Improving a nanobody against ribosomal protein uL23

The target is large ribosomal subunit protein uL23 from Candidatus Micrarchaeota: MMVLIHPIATEKAIALIEKENKMVFIVEKNSTKKEIADEVEKSYGVKVEKVNVLVTADGRKKAYVKLQKGFSADELAAKLKII

The starting nanobody, numbered sequentially along its chain: QVQLQESGGGLVMTGGSLRLSCAVSGRLSDSANMAWFRQAPGKEREFVSGMFGRSGRTHSADSVKDRFTISRDKTKNTVYLQMNSLKPEDTAVYYCAARDEISTAPITEPENFDYWGQGTQVTVSS

Backbone model:
């Protein structure tokens, strides 16, 4: 099962990277917060502090993934080429 | 070639303040990650405070987080560590470190940094 579908790079999502150390992903709709955190940590070699999720009006599931303070969402975003 | 040179260490009384400087020579990008580490006799080098160059966000070890502040003056190519409310347990050699490549590795581990200064001694007396 693919948990992470793709990152989001809207202006709002980039502001979260810079200001809150958070990445935004579209995720599989049946995924849990723990599954999302585990997959982010495994895929990118980071540690997650917390995950919040919501379902948008178009039915997609967004995950807001905050990294632990010693890790940088900005560096991850640069590695993923979304900034 | 990048070189880091610490200065500003010395002897200070408990409760006092010091500001350490780390002069950077050579080409270090504005997005480089910078950190201060310290090593007391008989102990491993430990993380003190760091700054992510891309965001400007800082992170400090819990033992110092309300007393020490890292900052960077890019026009002077200098990184600072402002140390307030110093305690005897802050006695150590303080090192400046830099990493100038994209990496998801944490800034809290010494092995994740490529450039190091030679260190400056801070001694906090009773």
């Amino acid at each position: 099962m693919m948990v992470l579908i793709h990152p989001i790079a809207t202006e709002k999502a980039i502001a979260l990277i810079e200001k809150e150390n958070k990445m935004v992903f579209i995720v599989e709709k049946n995924s849990t917060k723990k599954e999302i955190a585990d997959e982010v940590e495994k895929s990118y070699g980071v540690k997650v502090e917390k995950v919040n999720v919501l379902v948008t009006a178009d039915g997609r599931k967004k995950a807001y993934v905050k990294l632990q303070k010693g890790f940088s969402a900005d560096e991850l975003a640069a590695k993923l080429k979304i900034i | 070639q990048v070189q880091l040179q610490e200065s500003g260490g010395g002897l200070v009384m408990t409760g006092g303040s010091l500001r350490l400087s780390c002069a950077v020579s050579g080409r270090l990008s504005d997005s480089a990650n910078m950190a201060w580490f310290r090593q007391a006799p008989g102990k491993e080098r430990e993380f003190v405070s760091g700054m992510f160059g891309r965001s400007g966000r800082t992170h400090s070890a819990d033992s110092v987080k309300d007393r020490f502040t890292i900052s960077r003056d890019k026009t002077k190519n200098t990184v600072y560590l402002q140390m307030n409310s110093l305690k005897p347990e802050d006695t150590a050699v303080y090192y400046c470190a830099a990493r100038d490549e994209i990496s998801t590795a944490p800034i809290t581990e010494p092995e994740n940094f490529d450039y190091w200064g030679q260190g400056t001694q801070v001694t906090v007396s009773s």

Every structure and effect on binding here comes from computation, not experiment.

1. Problem: Binder Pro106, in CDR3, packs against target Phe71. Should changing Pro106 to Arg weaken binding relative to the starting design? Solution: Yes, predicted binding is worse. Arginine touches target Gly70 and Phe71, and binder Arg54 trades packing on target Asp74 for a salt bridge, but binder Ile102 and Ser103 each lose a contact. Proline's rigid ring probably helps shape the loop.

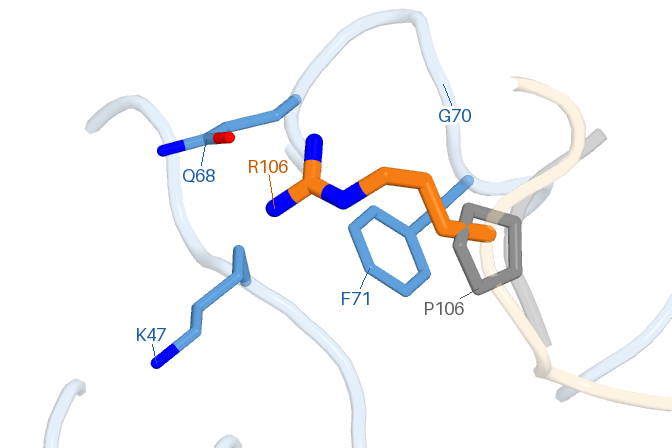
Pro106 to Arg near target Gly70 and Phe71, with the old side chain gray, the new one orange and target residues blue. Each close-up shows one of several predicted models, with close polar atoms joined by dashes; a bond that most other predictions lack is treated as absent in the text.

2. Problem: Binder Phe52, in CDR2, lies against target Gly70, Phe71 and Ser72. Does Phe52 to Ile cost any binding? Solution: Yes, the predicted loss is large. Isoleucine reaches only target Ser72, and binder Arg57 loses its hydrogen bonds to the backbone of target Lys69 and Phe71. A flat ring seems to cover this loop better than a branched side chain.

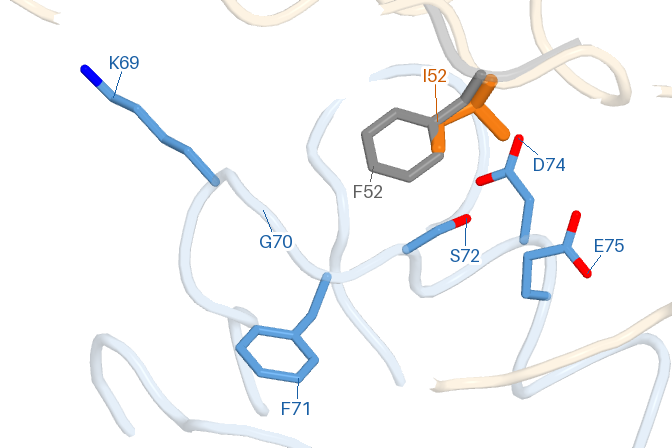
Phe52 to Ile beside target Gly70, Phe71 and Ser72.

3. Problem: Binder Ser55, in CDR2, touches target Asp74. Does Ser55 to Asp reduce affinity? Solution: No, predicted affinity is about steady, and serine stays. The aspartate sits near the like charge of target Asp74, and binder Arg54 leaves target Ala78. New salt bridges, from binder Arg54 and Arg99 to target Asp74 and Glu75 respectively, may offset these costs.

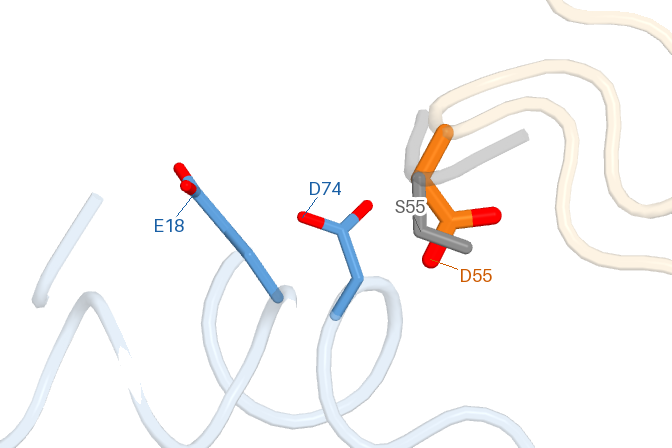
Ser55 to Asp near target Glu18 and Asp74.

4. Problem: Binder Ser31, in CDR1, only grazes target Glu75. Should the Ser31 to Ile mutant bind worse than the best design so far? Solution: No, it is expected to bind about the same, and is not kept. Isoleucine is just as peripheral, so its extra hydrophobic surface probably has little to cover.

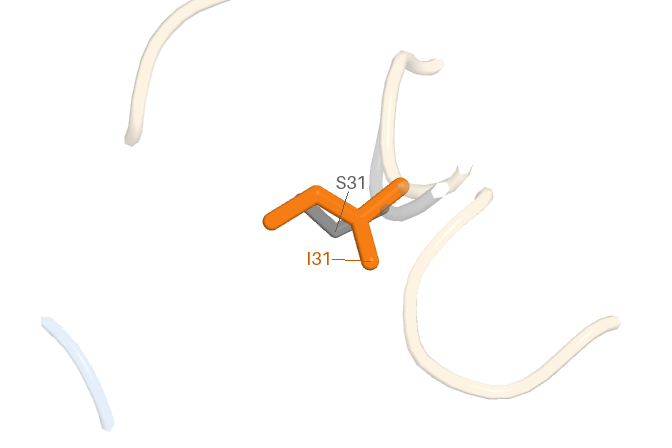
Ser31 to Ile, with no target residue close enough to draw.

5. Problem: Binder Ile107, in CDR3, packs against target Gly70, and their backbones share a hydrogen bond. Does Ile107 to Ala cost any binding? Solution: Yes, a great deal in the prediction, which finds no reliable bound arrangement. Glycine leaves the target backbone exposed, and alanine may be too short to cover it.

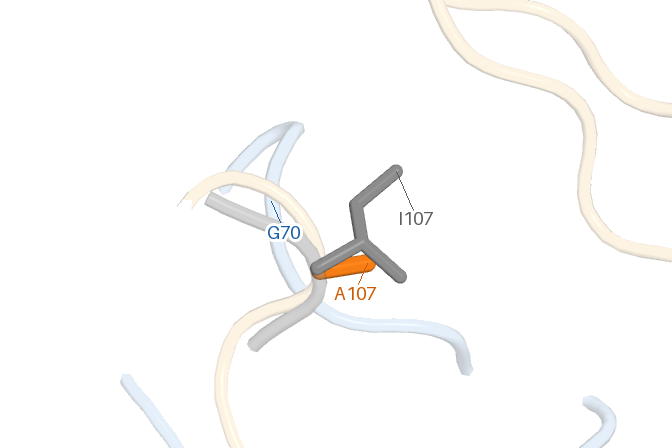
Ile107 to Ala beside target Gly70.

6. Problem: Does Ile107 to Leu, which rearranges the same atoms in the binder side chain resting on target Gly70, reduce affinity? Solution: Yes, predicted affinity falls sharply. The backbone hydrogen bond survives but the packing goes, although binder His59 now touches target Gly70. Shape apparently matters here as well as size.

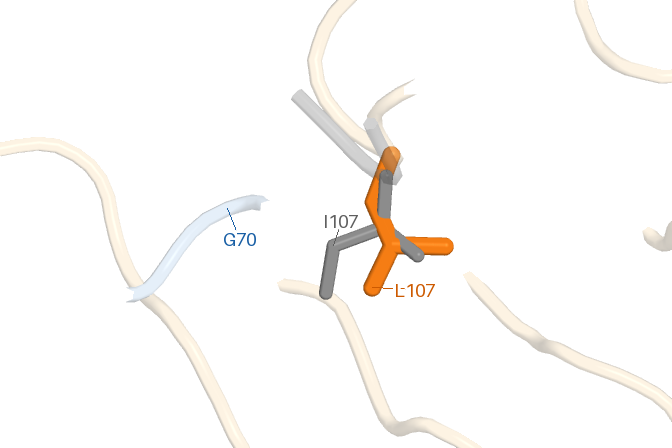
Ile107 to Leu beside target Gly70.

7. Problem: Binder His59, in CDR2, rests against target Lys69. Should the His59 to Ser mutant bind worse? Solution: Yes, it is predicted to bind far worse. Yet serine still touches target Lys69 and hydrogen bonds to its backbone, while binder Ser60 and Asp62 add a hydrogen bond and a salt bridge to that lysine. These contacts do not explain the loss.

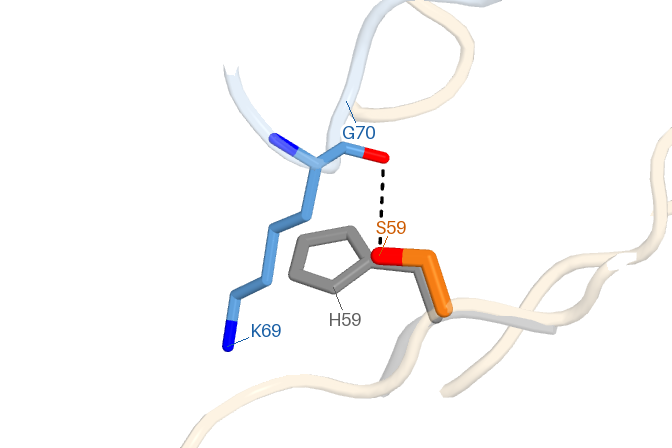
His59 to Ser near target Lys69 and Gly70.

8. Problem: The ring of binder Phe52 spans target Gly70 to Ser72. Does Phe52 to Leu cost any binding? Solution: Yes, the computed loss is large, and the binder cannot be placed with confidence. As with isoleucine, hydrophobicity without the ring seems insufficient.

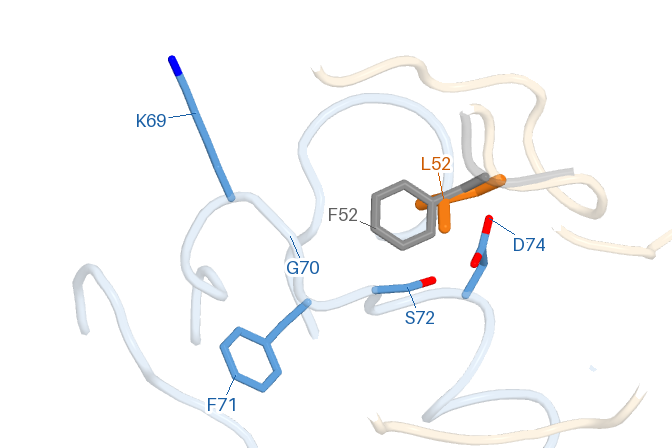
Phe52 to Leu beside target Gly70, Phe71 and Ser72.

9. Problem: Binder Asn33, in CDR1, makes only marginal contact with target Glu75. Does Asn33 to Asp reduce affinity? Solution: Yes, predicted affinity drops steeply, and no dependable complex emerges. Aspartate replaces a hydrogen bond donor with a negative charge, which the glutamate may repel.

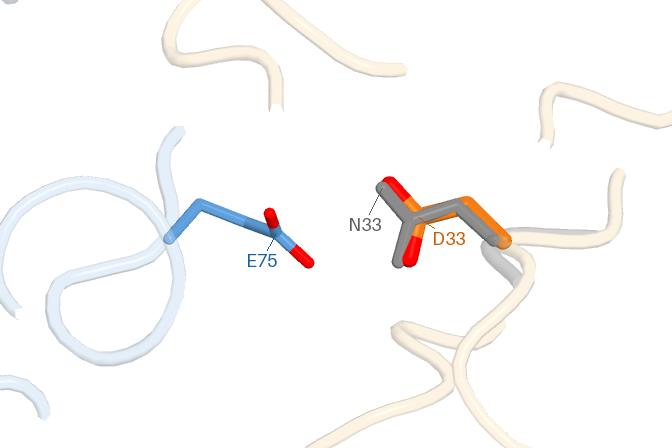
Asn33 to Asp near target Glu75.

10. Problem: Binder Ile107 meets target Gly70 with both backbone and side chain. Should the Ile107 to Phe mutant bind worse? Solution: Yes, far worse in the model, with its position on the target uncertain. The ring may not fit where the two backbones pair closely.

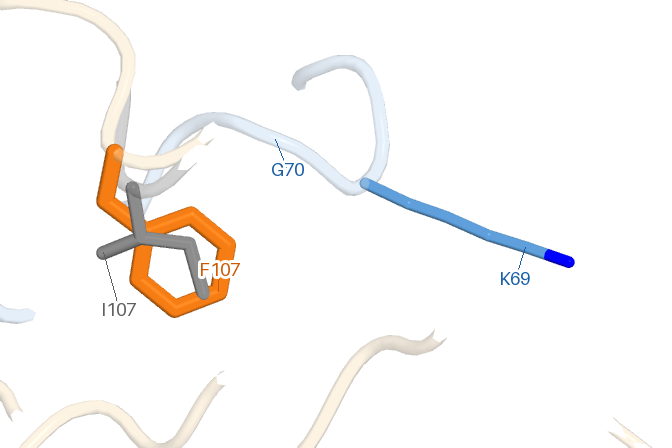
Ile107 to Phe near target Lys69 and Gly70.

11. Problem: Does Phe52 to Tyr, which adds a hydroxyl to the binder ring covering target Gly70, Phe71 and Ser72, cost any binding? Solution: Yes, a large loss is predicted, with no trustworthy binding geometry. The ring remains, so the hydroxyl is presumably hard to accommodate.

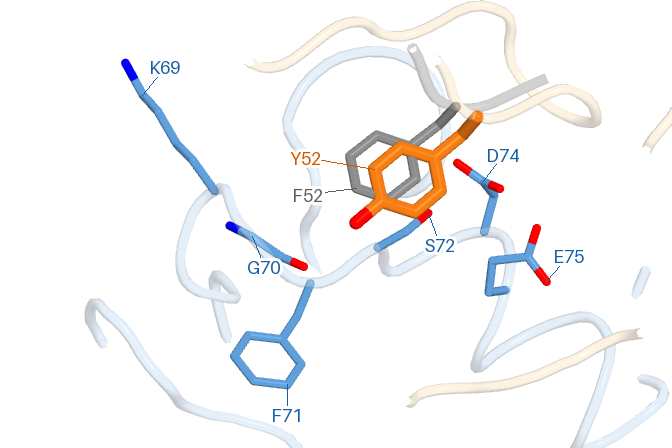
Phe52 to Tyr beside target residues Lys69 to Ser72.

12. Problem: Binder Ser103, in CDR3, hydrogen bonds through its backbone to target Glu75. Does Ser103 to Pro reduce affinity? Solution: No, predicted affinity increases, and this mutant becomes the best design so far. Proline cannot donate that bond, but packs against target Glu75, Leu76 and Lys79. Binder Ile102 leaves target Ala78 and Lys79, binder Thr104 trades its hydrogen bond to target Tyr44 for packing on target Gly45, and binder Glu101 meets target Glu75 despite their like charges. Snug packing on the helix and a stiffer loop probably outweigh the losses.

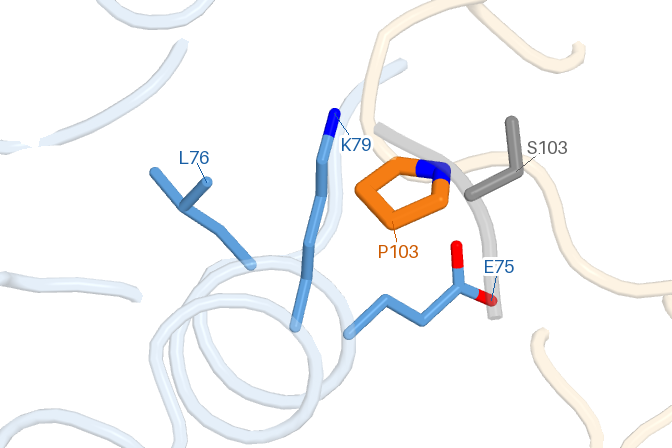
Ser103 to Pro beside target Glu75, Leu76 and Lys79.

13. Problem: With Pro103 carried forward, binder Pro106 touches target Gly70 and Phe71. Should adding Pro106 to Ser make binding worse? Solution: Yes, predicted binding is far worse, and the model settles on no convincing complex. Serine likely sacrifices both loop rigidity and nonpolar contact.

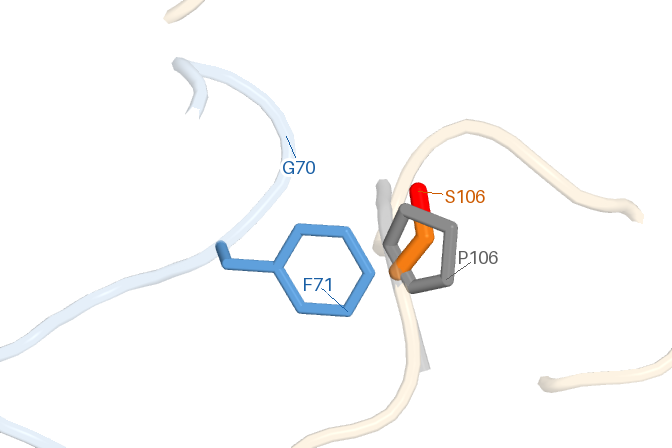
Pro106 to Ser beside target Gly70 and Phe71.

14. Problem: Binder Arg54, in CDR2, lies along target Asp74, Glu75 and Ala78. Does Arg54 to Gln cost any binding? Solution: Yes, the expected loss is large. Glutamine retains only target Asp74, touching it and hydrogen bonding to its backbone, while binder Arg57 gains packing on target Lys69. This acidic stretch of helix probably favors arginine's reach and positive charge.

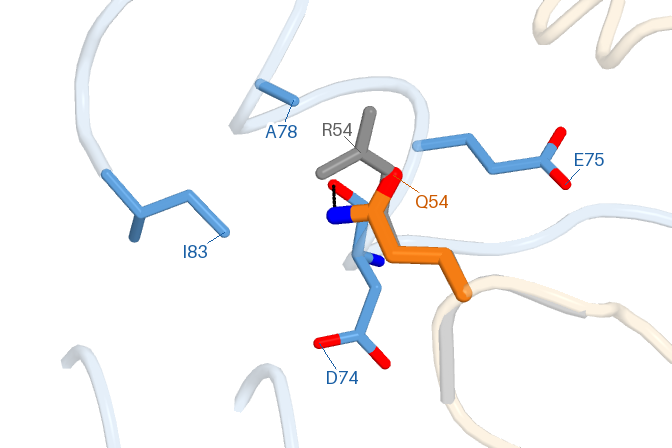
Arg54 to Gln near target Asp74, Glu75 and Ala78.

15. Problem: Does Pro106 to Ala, which removes the binder ring resting on target Gly70 and Phe71, reduce affinity? Solution: Yes, computed affinity falls greatly, and the bound orientation is uncertain. Alanine is nonpolar, so serine's polarity is unlikely to explain its result alone. Both lack proline's rigidity, and perhaps the reach that lets arginine keep contact.

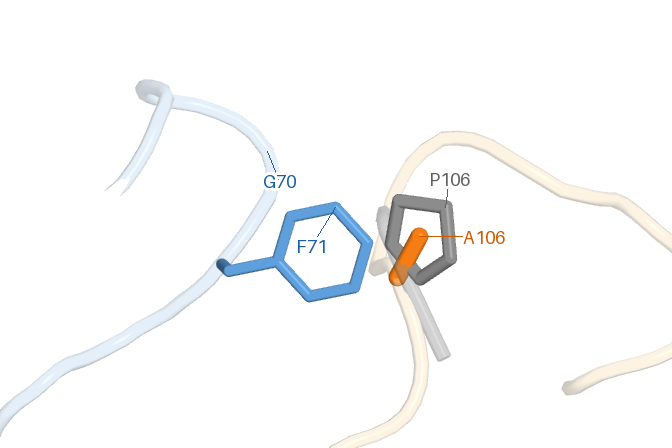
Pro106 to Ala beside target Gly70 and Phe71.

16. Problem: Binder Ser55 still touches target Asp74. Should the Ser55 to Asn mutant bind worse than the best design so far? Solution: No, it is predicted to bind better, and Asn55 is kept alongside Pro103. Asparagine preserves the contact, and binder Arg54 gains a salt bridge to target Asp74. Aspartate also allows that bridge, but the neutral amide presumably does so without repulsion.

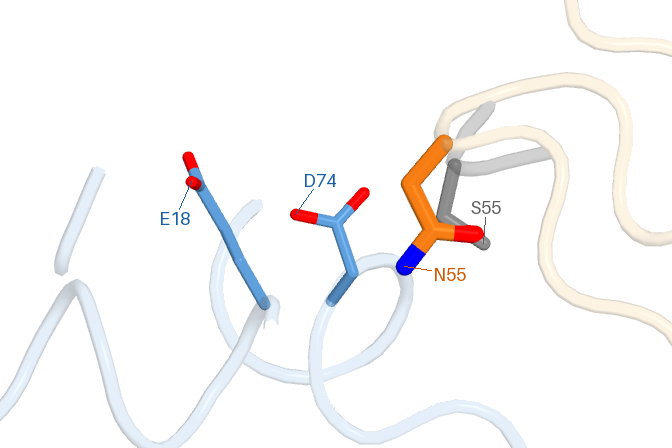
Ser55 to Asn near target Glu18 and Asp74.

17. Problem: Binder Asn55 now packs against target Asp74. Does Asn55 to His cost any binding? Solution: Yes, modelled binding is much weaker. Histidine touches target Glu18 as well as Asp74, but binder Arg54 loses its salt bridge and binder Arg57 its hydrogen bonds to target Lys69 and Phe71. The bulkier ring may push CDR2 out of position.

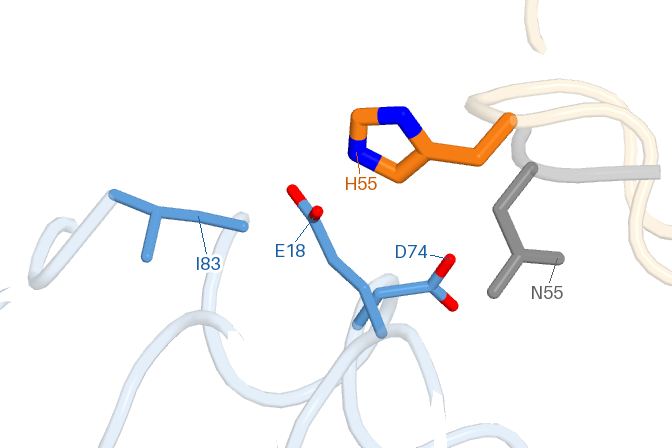
Asn55 to His near target Glu18 and Asp74.

18. Problem: Binder Ile107 still sits against target Gly70. Does Ile107 to Trp reduce affinity? Solution: Yes, predicted affinity drops sharply, with no credible placement of the binder. Smaller, larger and differently branched side chains all fare badly, suggesting a close fit to isoleucine.

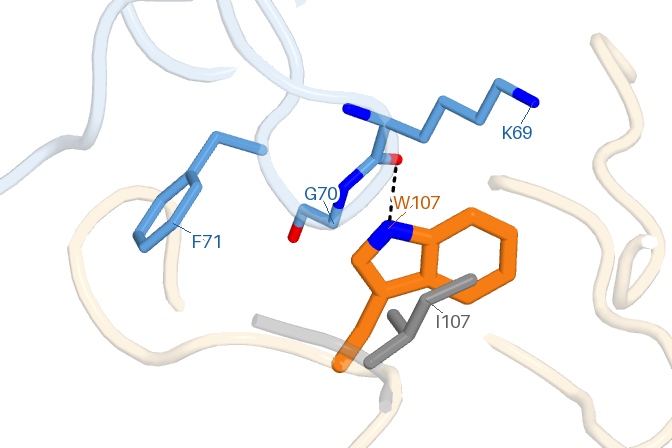
Ile107 to Trp near target Lys69, Gly70 and Phe71.

19. Problem: Binder Phe52 still covers target Gly70, Phe71 and Ser72. With Pro103 and Asn55 present, should the Phe52 to Tyr mutant bind worse? Solution: Yes, it is again predicted to bind far worse. Tyrosine hydrogen bonds to the backbone of target Lys69, Gly70 and Phe71, but binder Arg57 loses its bonds to that stretch, and both Tyr52 and binder Ile107 lose packing on target Gly70. The hydroxyl seems to compete with Arg57 for the same backbone groups.

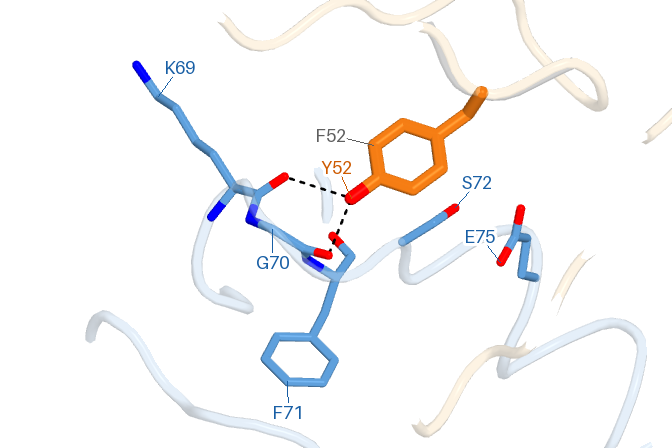
Phe52 to Tyr beside target Lys69, Gly70, Phe71 and Ser72.

The best design overall carries Ser103 to Pro and Ser55 to Asn. It has a confidently modelled interface and is predicted to bind better than the start: QVQLQESGGGLVMTGGSLRLSCAVSGRLSDSANMAWFRQAPGKEREFVSGMFGRNGRTHSADSVKDRFTISRDKTKNTVYLQMNSLKPEDTAVYYCAARDEIPTAPITEPENFDYWGQGTQVTVSS

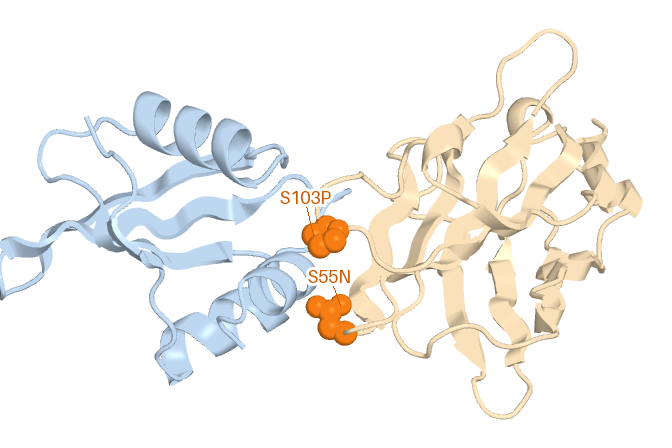
The final complex, with the target pale blue, the binder pale orange and the changed side chains as orange spheres.

On the target loop from Lys69 to Ser72, the predictions favor closely fitted packing and backbone hydrogen bonds. The binder supplies these with a plain aromatic ring at Phe52, histidine at 59, rigid Pro106 and branched Ile107, while Arg57 bonds to the exposed backbone. Every replacement tried at 52, 59, 106 and 107 lowers predicted binding.

On the target helix from Asp74 to Lys79, the predictions favor a long, positive side chain at binder position 54, a compact neutral amide at 55 and proline at 103. They also favor keeping binder Asn33, which hydrogen bonds to target Glu75 in the final model. They argue against negative charge at 33, a bulky ring at 55, and new hydrogen bonds that displace those of binder Arg57.